Interviewer: The target is a DUF302 domain-containing protein from Burkholderia gladioli.

Target sequence: MNQAHSDALLSWQSSHDFAGTLAHLRGALADKGIRIFAEIDQAAAAADSGLKMPATVLILFGNPKAGTPVMLQHPLASVELPLRLVVRQAEDGSVRVDYLDAARLLERDYSVDDALLAPLARVPALLKAATTAN

Starting minibinder sequence: RRRLLERLESSGPFANSERQRLLRVLAEDAREAVRAGRVPLDEAEAVADAIFEIADASDEEFERRFDELSLAVYRLYQKFRDENGGSSFSRV

Structure prediction before any mutation:
Amino acid sequence: MNQAHSDALLSWQSSHDFAGTLAHLRGALADKGIRIFAEIDQAAAAADSGLKMPATVLILFGNPKAGTPVMLQHPLASVELPLRLVVRQAEDGSVRVDYLDAARLLERDYSVDDALLAPLARVPALLKAATTAN
Amino acid sequence: RRRLLERLESSGPFANSERQRLLRVLAEDAREAVRAGRVPLDEAEAVADAIFEIADASDEEFERRFDELSLAVYRLYQKFRDENGGSSFSRV
């Protein structure tokens, strides 16, 4: 198990059902001009192979204006980008959002400085505000 | 310290607008760091002051300052992590 990533993982319960959580995330990212590069339906991929798993979508997203300076100064950090979150149906019936906190990961493992981290530090609040309350 | 926690626990001025929802999340993160950790009170007070100050800022000023505020909350929480067995290091 990769314990280094577990220190950077954030997870919280959405106030919405699965489809609503995705809709709110897509809307919040679009409103901030943040690009969604891919949505990967992991449960559909599992079903294509004859396997079952709970609903799980991986979203790859980012803003090249924030990510490009990181990759220019820290080329090895390119393996950690773009940003990624997961929306999943948990066993207890709740819908969860998991986010790999890029500010934490990049600072800890790649020594990225505050000037480059600042645009990434806003992401957890953006995602939480889009998926909790009301 | 108790007065600071009361300011951060107050969410009365944070209506349901997108800006105020964002600031409520940051205040909750800062409050958690203060309640659970041994963070410098002057830094925590500066974060609280900034949260309440930019709530009324113009849209343009809010966008410019939100990155800095988010980083300040992250750093406050990082110090909480360091004192409670988490790891958060800048490599030199």

All structures here are computer models, and the effects on binding are predicted from them rather than measured.

The first trial makes the binder swaps Leu22Ile in helix 2 and Gln78Asn in helix 4. What happens?

Designer: Predicted affinity rises, making this the baseline. Leu22 rests against target Ala129, whereas Ile22 only grazes target Ala125, Leu126 and Ala129. The shorter amide at 78 moves its light contact from target Glu107 to Arg104, and binder Arg24 gains contact with target Asn134. Neither swap can be credited alone.

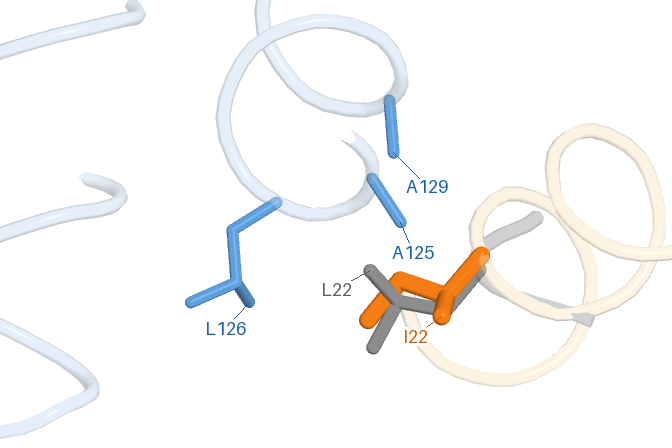
Leu22Ile is shown with the old side chain gray, the new one orange, and target Ala125, Leu126 and Ala129 blue. These views use one predicted model apiece and draw its polar contacts as dashes; the description keeps to bonds found in a majority of the models.

Interviewer: What about Arg21Gln, Leu26Gln and Asp29Glu in helix 2, with Glu63Tyr in helix 4?

Designer: Predicted affinity falls. Position 21 loses its hydrogen bond to the backbone of target Ala129, position 29 its salt bridge to target Lys128, and position 63 its bridges to target Lys32 and Arg122. Gln26 still meets target Ala125. The lost charge pairs probably outweigh new hydrogen bonds to target Arg104.

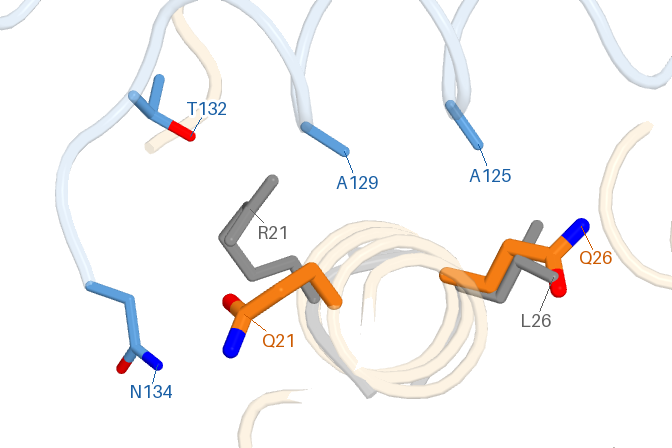
Arg21Gln and Leu26Gln appear with target Ala125, Ala129, Thr132 and Asn134.

Interviewer: And Ser70Val in helix 4, with Phe89His in the tail?

Designer: Predicted affinity decreases sharply, and the binder cannot be reliably placed. Ser70 sits against target Ala121 and Arg122, while Phe89 has no lasting contact. A branched valine may crowd the serine's spot, though the pair leaves the cause open.

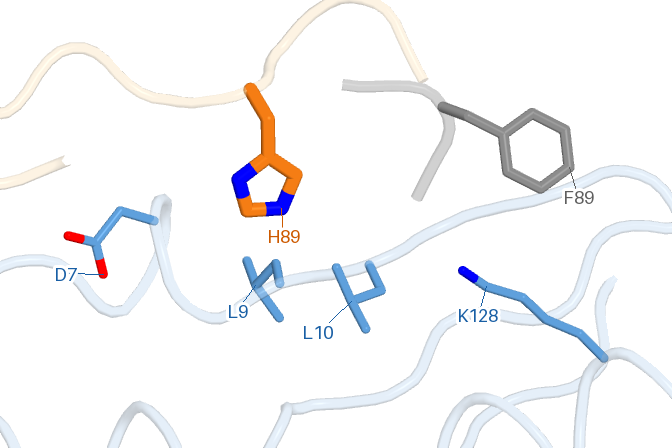
Phe89His, with the variant overlaid on the earlier pose, appears near target Asp7, Leu9, Leu10 and Lys128.

Interviewer: How do Ile22Thr and, in helix 4, Phe66Ile fare?

Designer: Together they decrease predicted affinity. Thr22 settles against target Ala125, and Ile66 meets target Arg122 as the phenylalanine does. Threonine may be too polar for that nonpolar patch, or a flat ring may cover the arginine better.

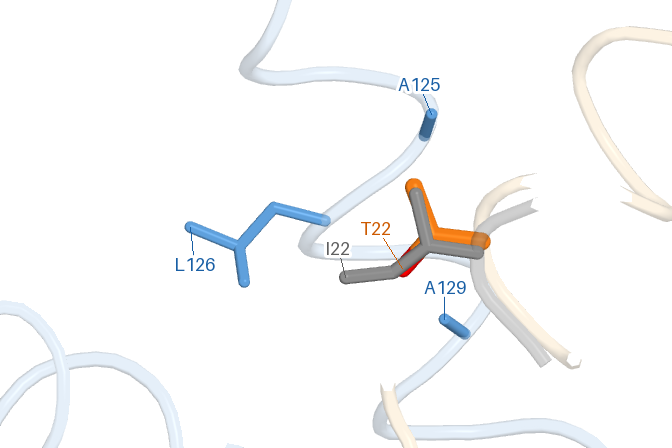
Ile22Thr is shown beside target Ala125, Leu126 and Ala129.

Interviewer: What comes of Arg24Gly and Phe66Trp, plus Ser90Leu and Val92Ile in the tail?

Designer: Predicted affinity falls. Trp66 reaches target Lys32 and Leu126 as well as Arg122, but Gly24 loses target Asn134, Ile92 loses a backbone hydrogen bond to target Ser11, and Leu90 only brushes target Leu10. Glycine may also loosen helix 2, so the larger ring is not necessarily to blame.

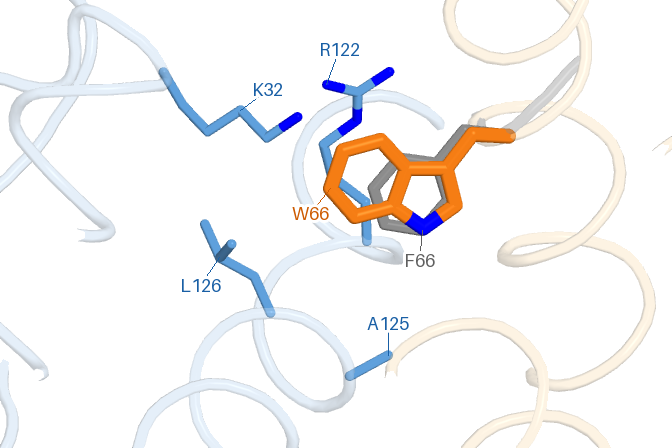
Phe66Trp appears among target Lys32, Arg122, Ala125 and Leu126.

Interviewer: What about Arg21Glu and Leu26Phe, with Arg75Ala and Arg81Lys in helix 4?

Designer: There is a large fall in predicted affinity, with no trustworthy bound structure. In the baseline, Arg75 forms salt bridges with target Glu107 and Asp114, which alanine cannot do. Arg21 and Arg81 hydrogen-bond to the target backbone at Ala129 and Asp7, and Leu26 meets target Ala125. Losing the bridges is one plausible cause among several.

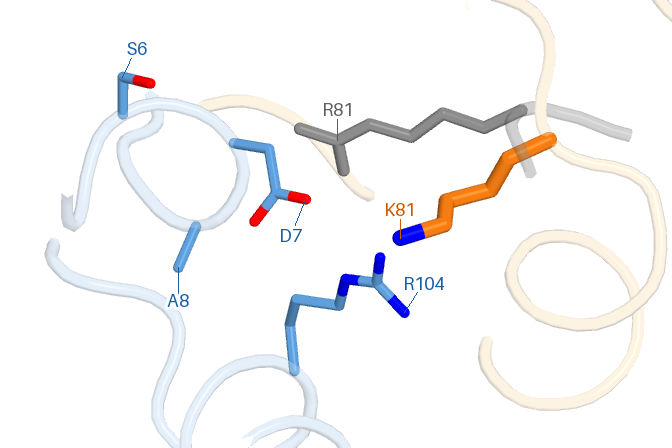
Arg81Lys, with the variant laid onto the earlier pose, appears with target Ser6, Asp7, Ala8 and Arg104.

Interviewer: And the loop swap Asn16Pro, with Glu63Gln, Ser70Thr and Leu71Tyr in helix 4?

Designer: Predicted affinity falls steeply, leaving the binder's placement uncertain. Glutamine lacks the charge that pairs Glu63 with target Lys32 and Arg122. Ser70 lies against target Ala121 and Arg122, and Leu71 against target Asp114, Ala118 and Ala121, so bulkier replacements might push the helices apart. Asn16 only skims target Asn134.

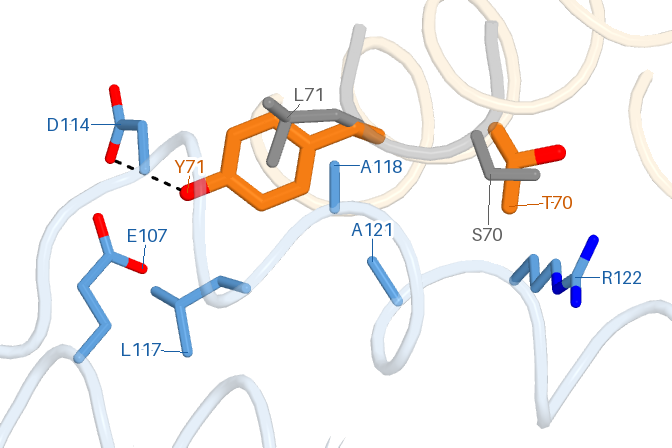
Leu71Tyr and Ser70Thr are shown with target Glu107, Asp114, Leu117, Ala118, Ala121 and Arg122.

Interviewer: What does Asn16Asp do alone?

Designer: Predicted affinity is essentially unchanged, and the baseline stays. Either side chain just grazes target Asn134, suggesting that the added charge matters little at this edge.

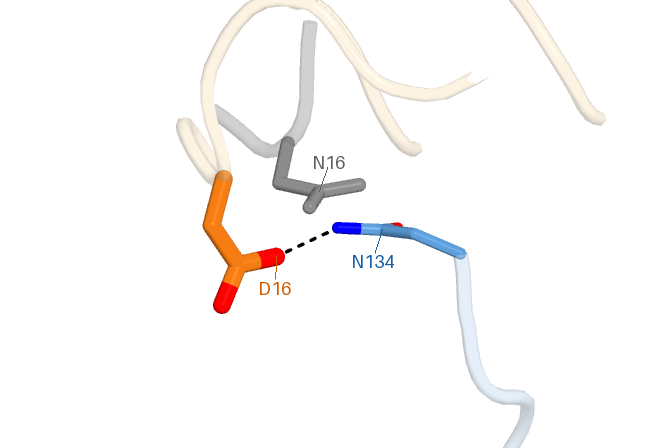
Asn16Asp is shown beside target Asn134.

Interviewer: And Ser90Phe?

Designer: It decreases predicted affinity. The serine lightly touches target Leu10 and Ser11, while the phenylalanine presses against Leu10. That looks like a reasonable hydrophobic pairing, so the contacts do not explain the loss.

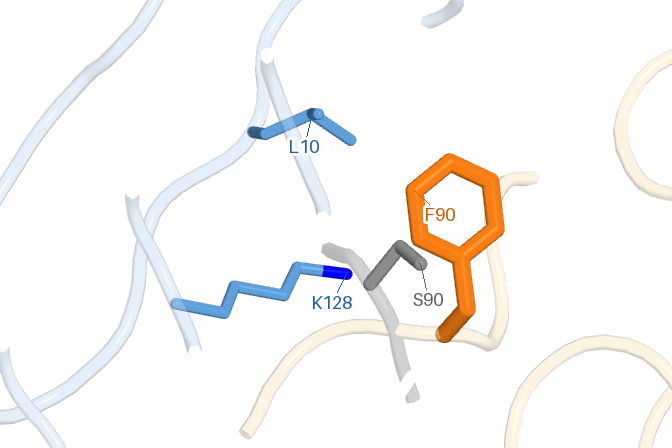
Ser90Phe appears with target Leu10 and Lys128.

Interviewer: How about Arg24Trp with Leu71Thr?

Designer: Predicted affinity decreases greatly, and no dependable arrangement emerges. Threonine is shorter and more polar than leucine and may cover target Ala118 and Ala121 poorly. Replacing Arg24, which leans on target Asn134, could also contribute.

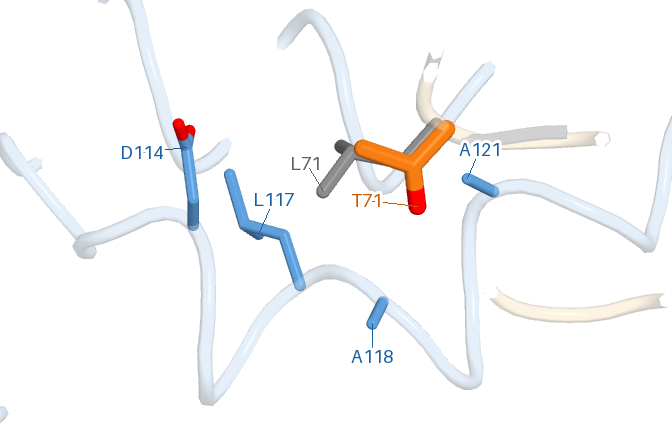
Leu71Thr is shown with target Asp114, Leu117, Ala118 and Ala121.

Interviewer: What follows from Ile22Gly with Arg91Leu in the tail?

Designer: Predicted affinity falls a long way, and the new contacts are too uncertain to read. The old ones are light: Ile22 with target Ala125, Leu126 and Ala129, and Arg91 with target Leu10 and Ser11. Glycine removes a nonpolar side chain and may destabilize helix 2, but its effect is not isolated.

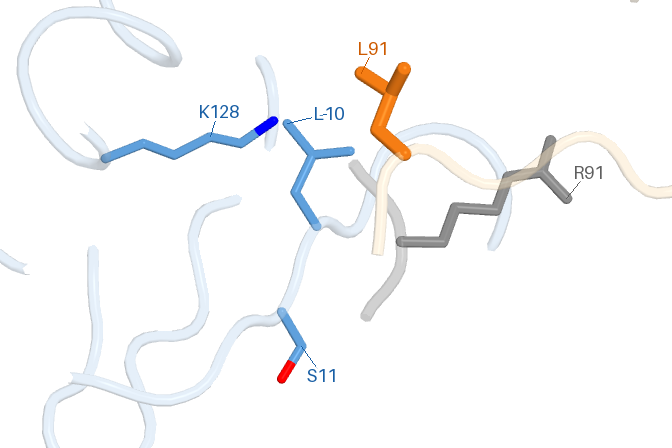
Arg91Leu, with the variant overlaid on the earlier pose, appears near target Leu10, Ser11 and Lys128.

Interviewer: And Phe89Ile by itself?

Designer: Predicted affinity holds about level, so the swap is not kept. Neither residue consistently touches the target. This tolerance points toward Ser70Val as the trouble in the earlier pair, although histidine at 89 could behave differently.

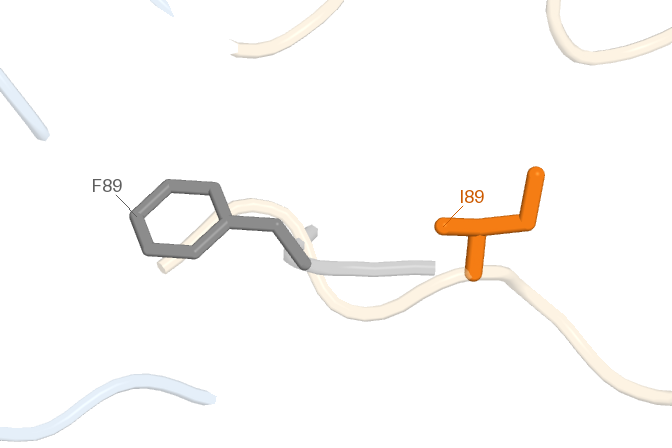
Phe89Ile is shown with the old binder laid onto the new pose and no target residue close enough to draw.

Interviewer: What happens with Tyr74Val in helix 4?

Designer: Predicted affinity increases, giving a new baseline. Valine gives up the tyrosine's hydrogen bonds to target Glu107 and the Ala103 backbone, yet still nestles against target Ala103, Arg104 and Glu107 and adds Ala121.

The binder shifts, bringing its Ile22, Phe66 and Leu71 against target Leu126, Ala125 and Leu117, respectively. Binder Glu18 moves clear of the like-charged target Asp31, though binder Glu63 loses its bridge to target Lys32 and binder Arg81 its hydrogen bond to target Asp7. The smaller side chain seems to allow a closer nonpolar fit that is worth more than those bonds.

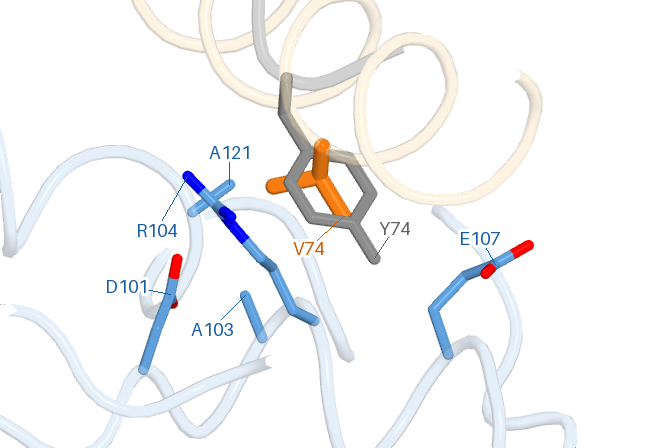
Tyr74Val appears among target Asp101, Ala103, Arg104, Glu107 and Ala121.

Interviewer: What about Ile22Leu and Arg75Lys, with the loop swaps Ala57Leu and Ser58Pro?

Designer: Predicted affinity rises, and all four enter the baseline. Position 22 moves from target Leu126 to Ala125. Lys75 keeps the salt bridge to target Asp114 and touches target Glu107 without bridging to it. Binder Leu26 loses target Ala125, and binder Phe66 loses target Leu126. The contacts do not explain the gain. Positions 57 and 58 have no steady target partner before or after, though proline might stiffen their loop.

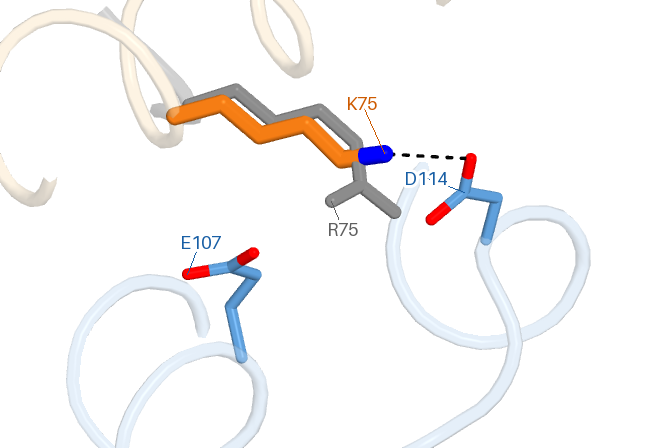
Arg75Lys is shown with target Glu107 and Asp114.

Interviewer: And Glu6Arg in helix 1 with Arg35Ala in helix 2?

Designer: There is no real change in predicted affinity, and the baseline stands. Neither position engages the target in either form, which probably explains the tolerance.

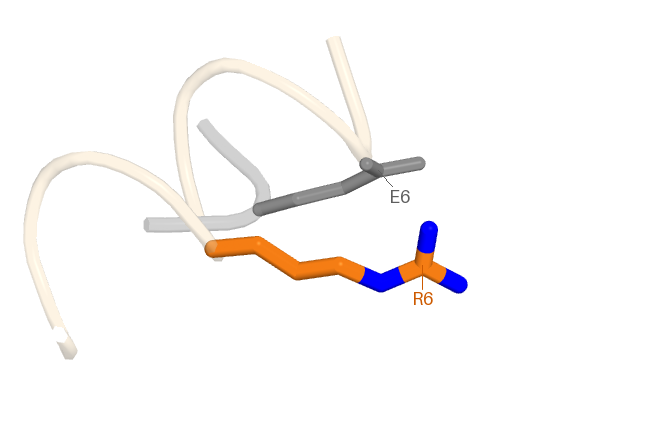
Glu6Arg is shown with no target residue near enough to draw.

Interviewer: What does Phe52Tyr in helix 3 do?

Designer: Predicted affinity decreases. Neither ring has a stable target contact, and binder Arg81 actually gains one with target Arg108. The added hydroxyl might disturb the binder's own packing, but the interface offers no explanation.

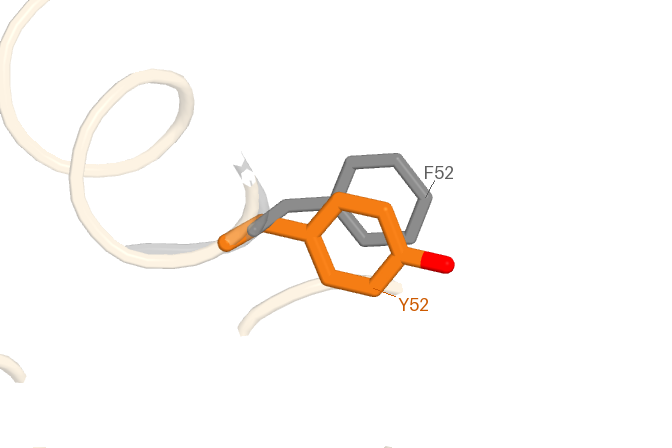
Phe52Tyr appears with no target residue in drawing range.

Interviewer: How do Tyr77His and Arg81Lys in helix 4 fare?

Designer: Predicted affinity stays about the same, and neither is carried forward. His77 keeps the tyrosine's contact with target Arg104 and adds a hydrogen bond. Lys81 loses the salt bridge to target Asp7 but also escapes the like charge of target Arg104, so gains and losses may cancel.

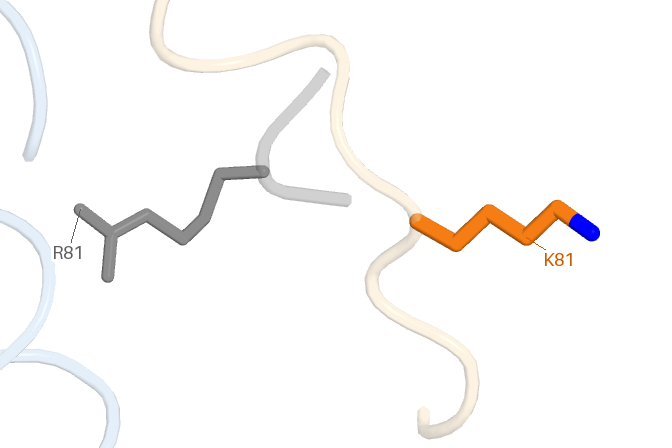
Arg81Lys is shown with the old binder laid onto the new pose and no target residue close enough to draw.

Interviewer: And the loop swap Ser11Leu in the binder?

Designer: Predicted affinity hardly moves, so the baseline remains. Neither side chain holds a target contact, so the added hydrophobic surface apparently finds no partner.

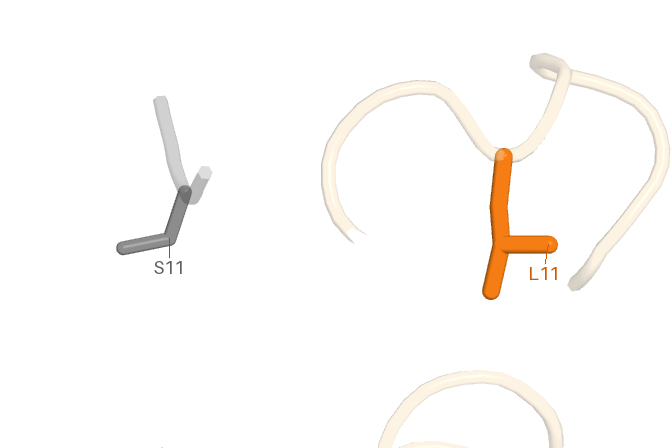
Ser11Leu appears with the old binder overlaid on the new pose and no target residue in drawing range.

Interviewer: Which design is best overall?

Designer: The current baseline, whose predicted affinity is far above the start's and whose interface is modelled with confidence. It carries Ala57Leu, Ser58Pro, Tyr74Val, Arg75Lys and Gln78Asn, with position 22 back to leucine.

Final sequence: RRRLLERLESSGPFANSERQRLLRVLAEDAREAVRAGRVPLDEAEAVADAIFEIADLPDEEFERRFDELSLAVVKLYNKFRDENGGSSFSRV

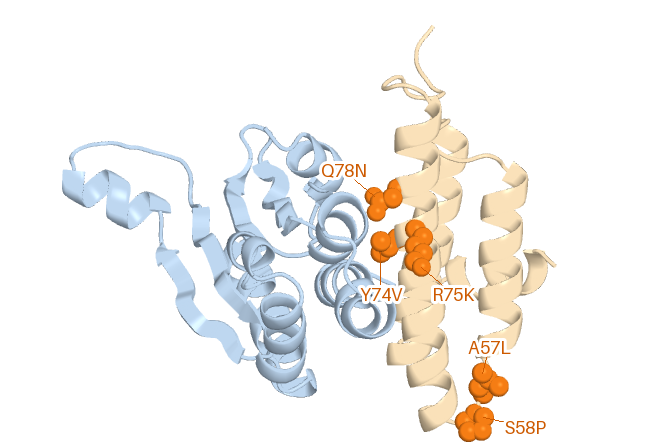
The whole final complex shows the target in pale blue, the binder in pale orange, and side chains that differ from the start as orange spheres.

Interviewer: What does this target want from a binder?

Designer: The predictions favor a close, largely nonpolar fit from binder helices 2 and 4. Binder Leu22 and Val25 cover the patch around target Ala125, Phe66 lies on target Arg122 and Ala125, and Leu71 covers target Leu117 and Ala118. Beside target Ala121, they favor a small serine at 70 and a compact valine at 74, the only gain traced to a single swap.

Around that core, they favor complementary charges: acidic binder residues at 18 for target Lys32, at 29 for target Lys128, and at 63 and 67 for target Arg122, with a basic residue at 75 for target Asp114. Binder Asn78 adds hydrogen bonds to target Glu107 and the Arg104 backbone.

They disfavor tyrosine at binder position 52 and phenylalanine at 90. Less certainly, because these swaps come in groups, they argue against glycine in helix 2, branching at 70, polar residues at 22 or 71, replacing Phe66, and removing the charge at 63 or 75.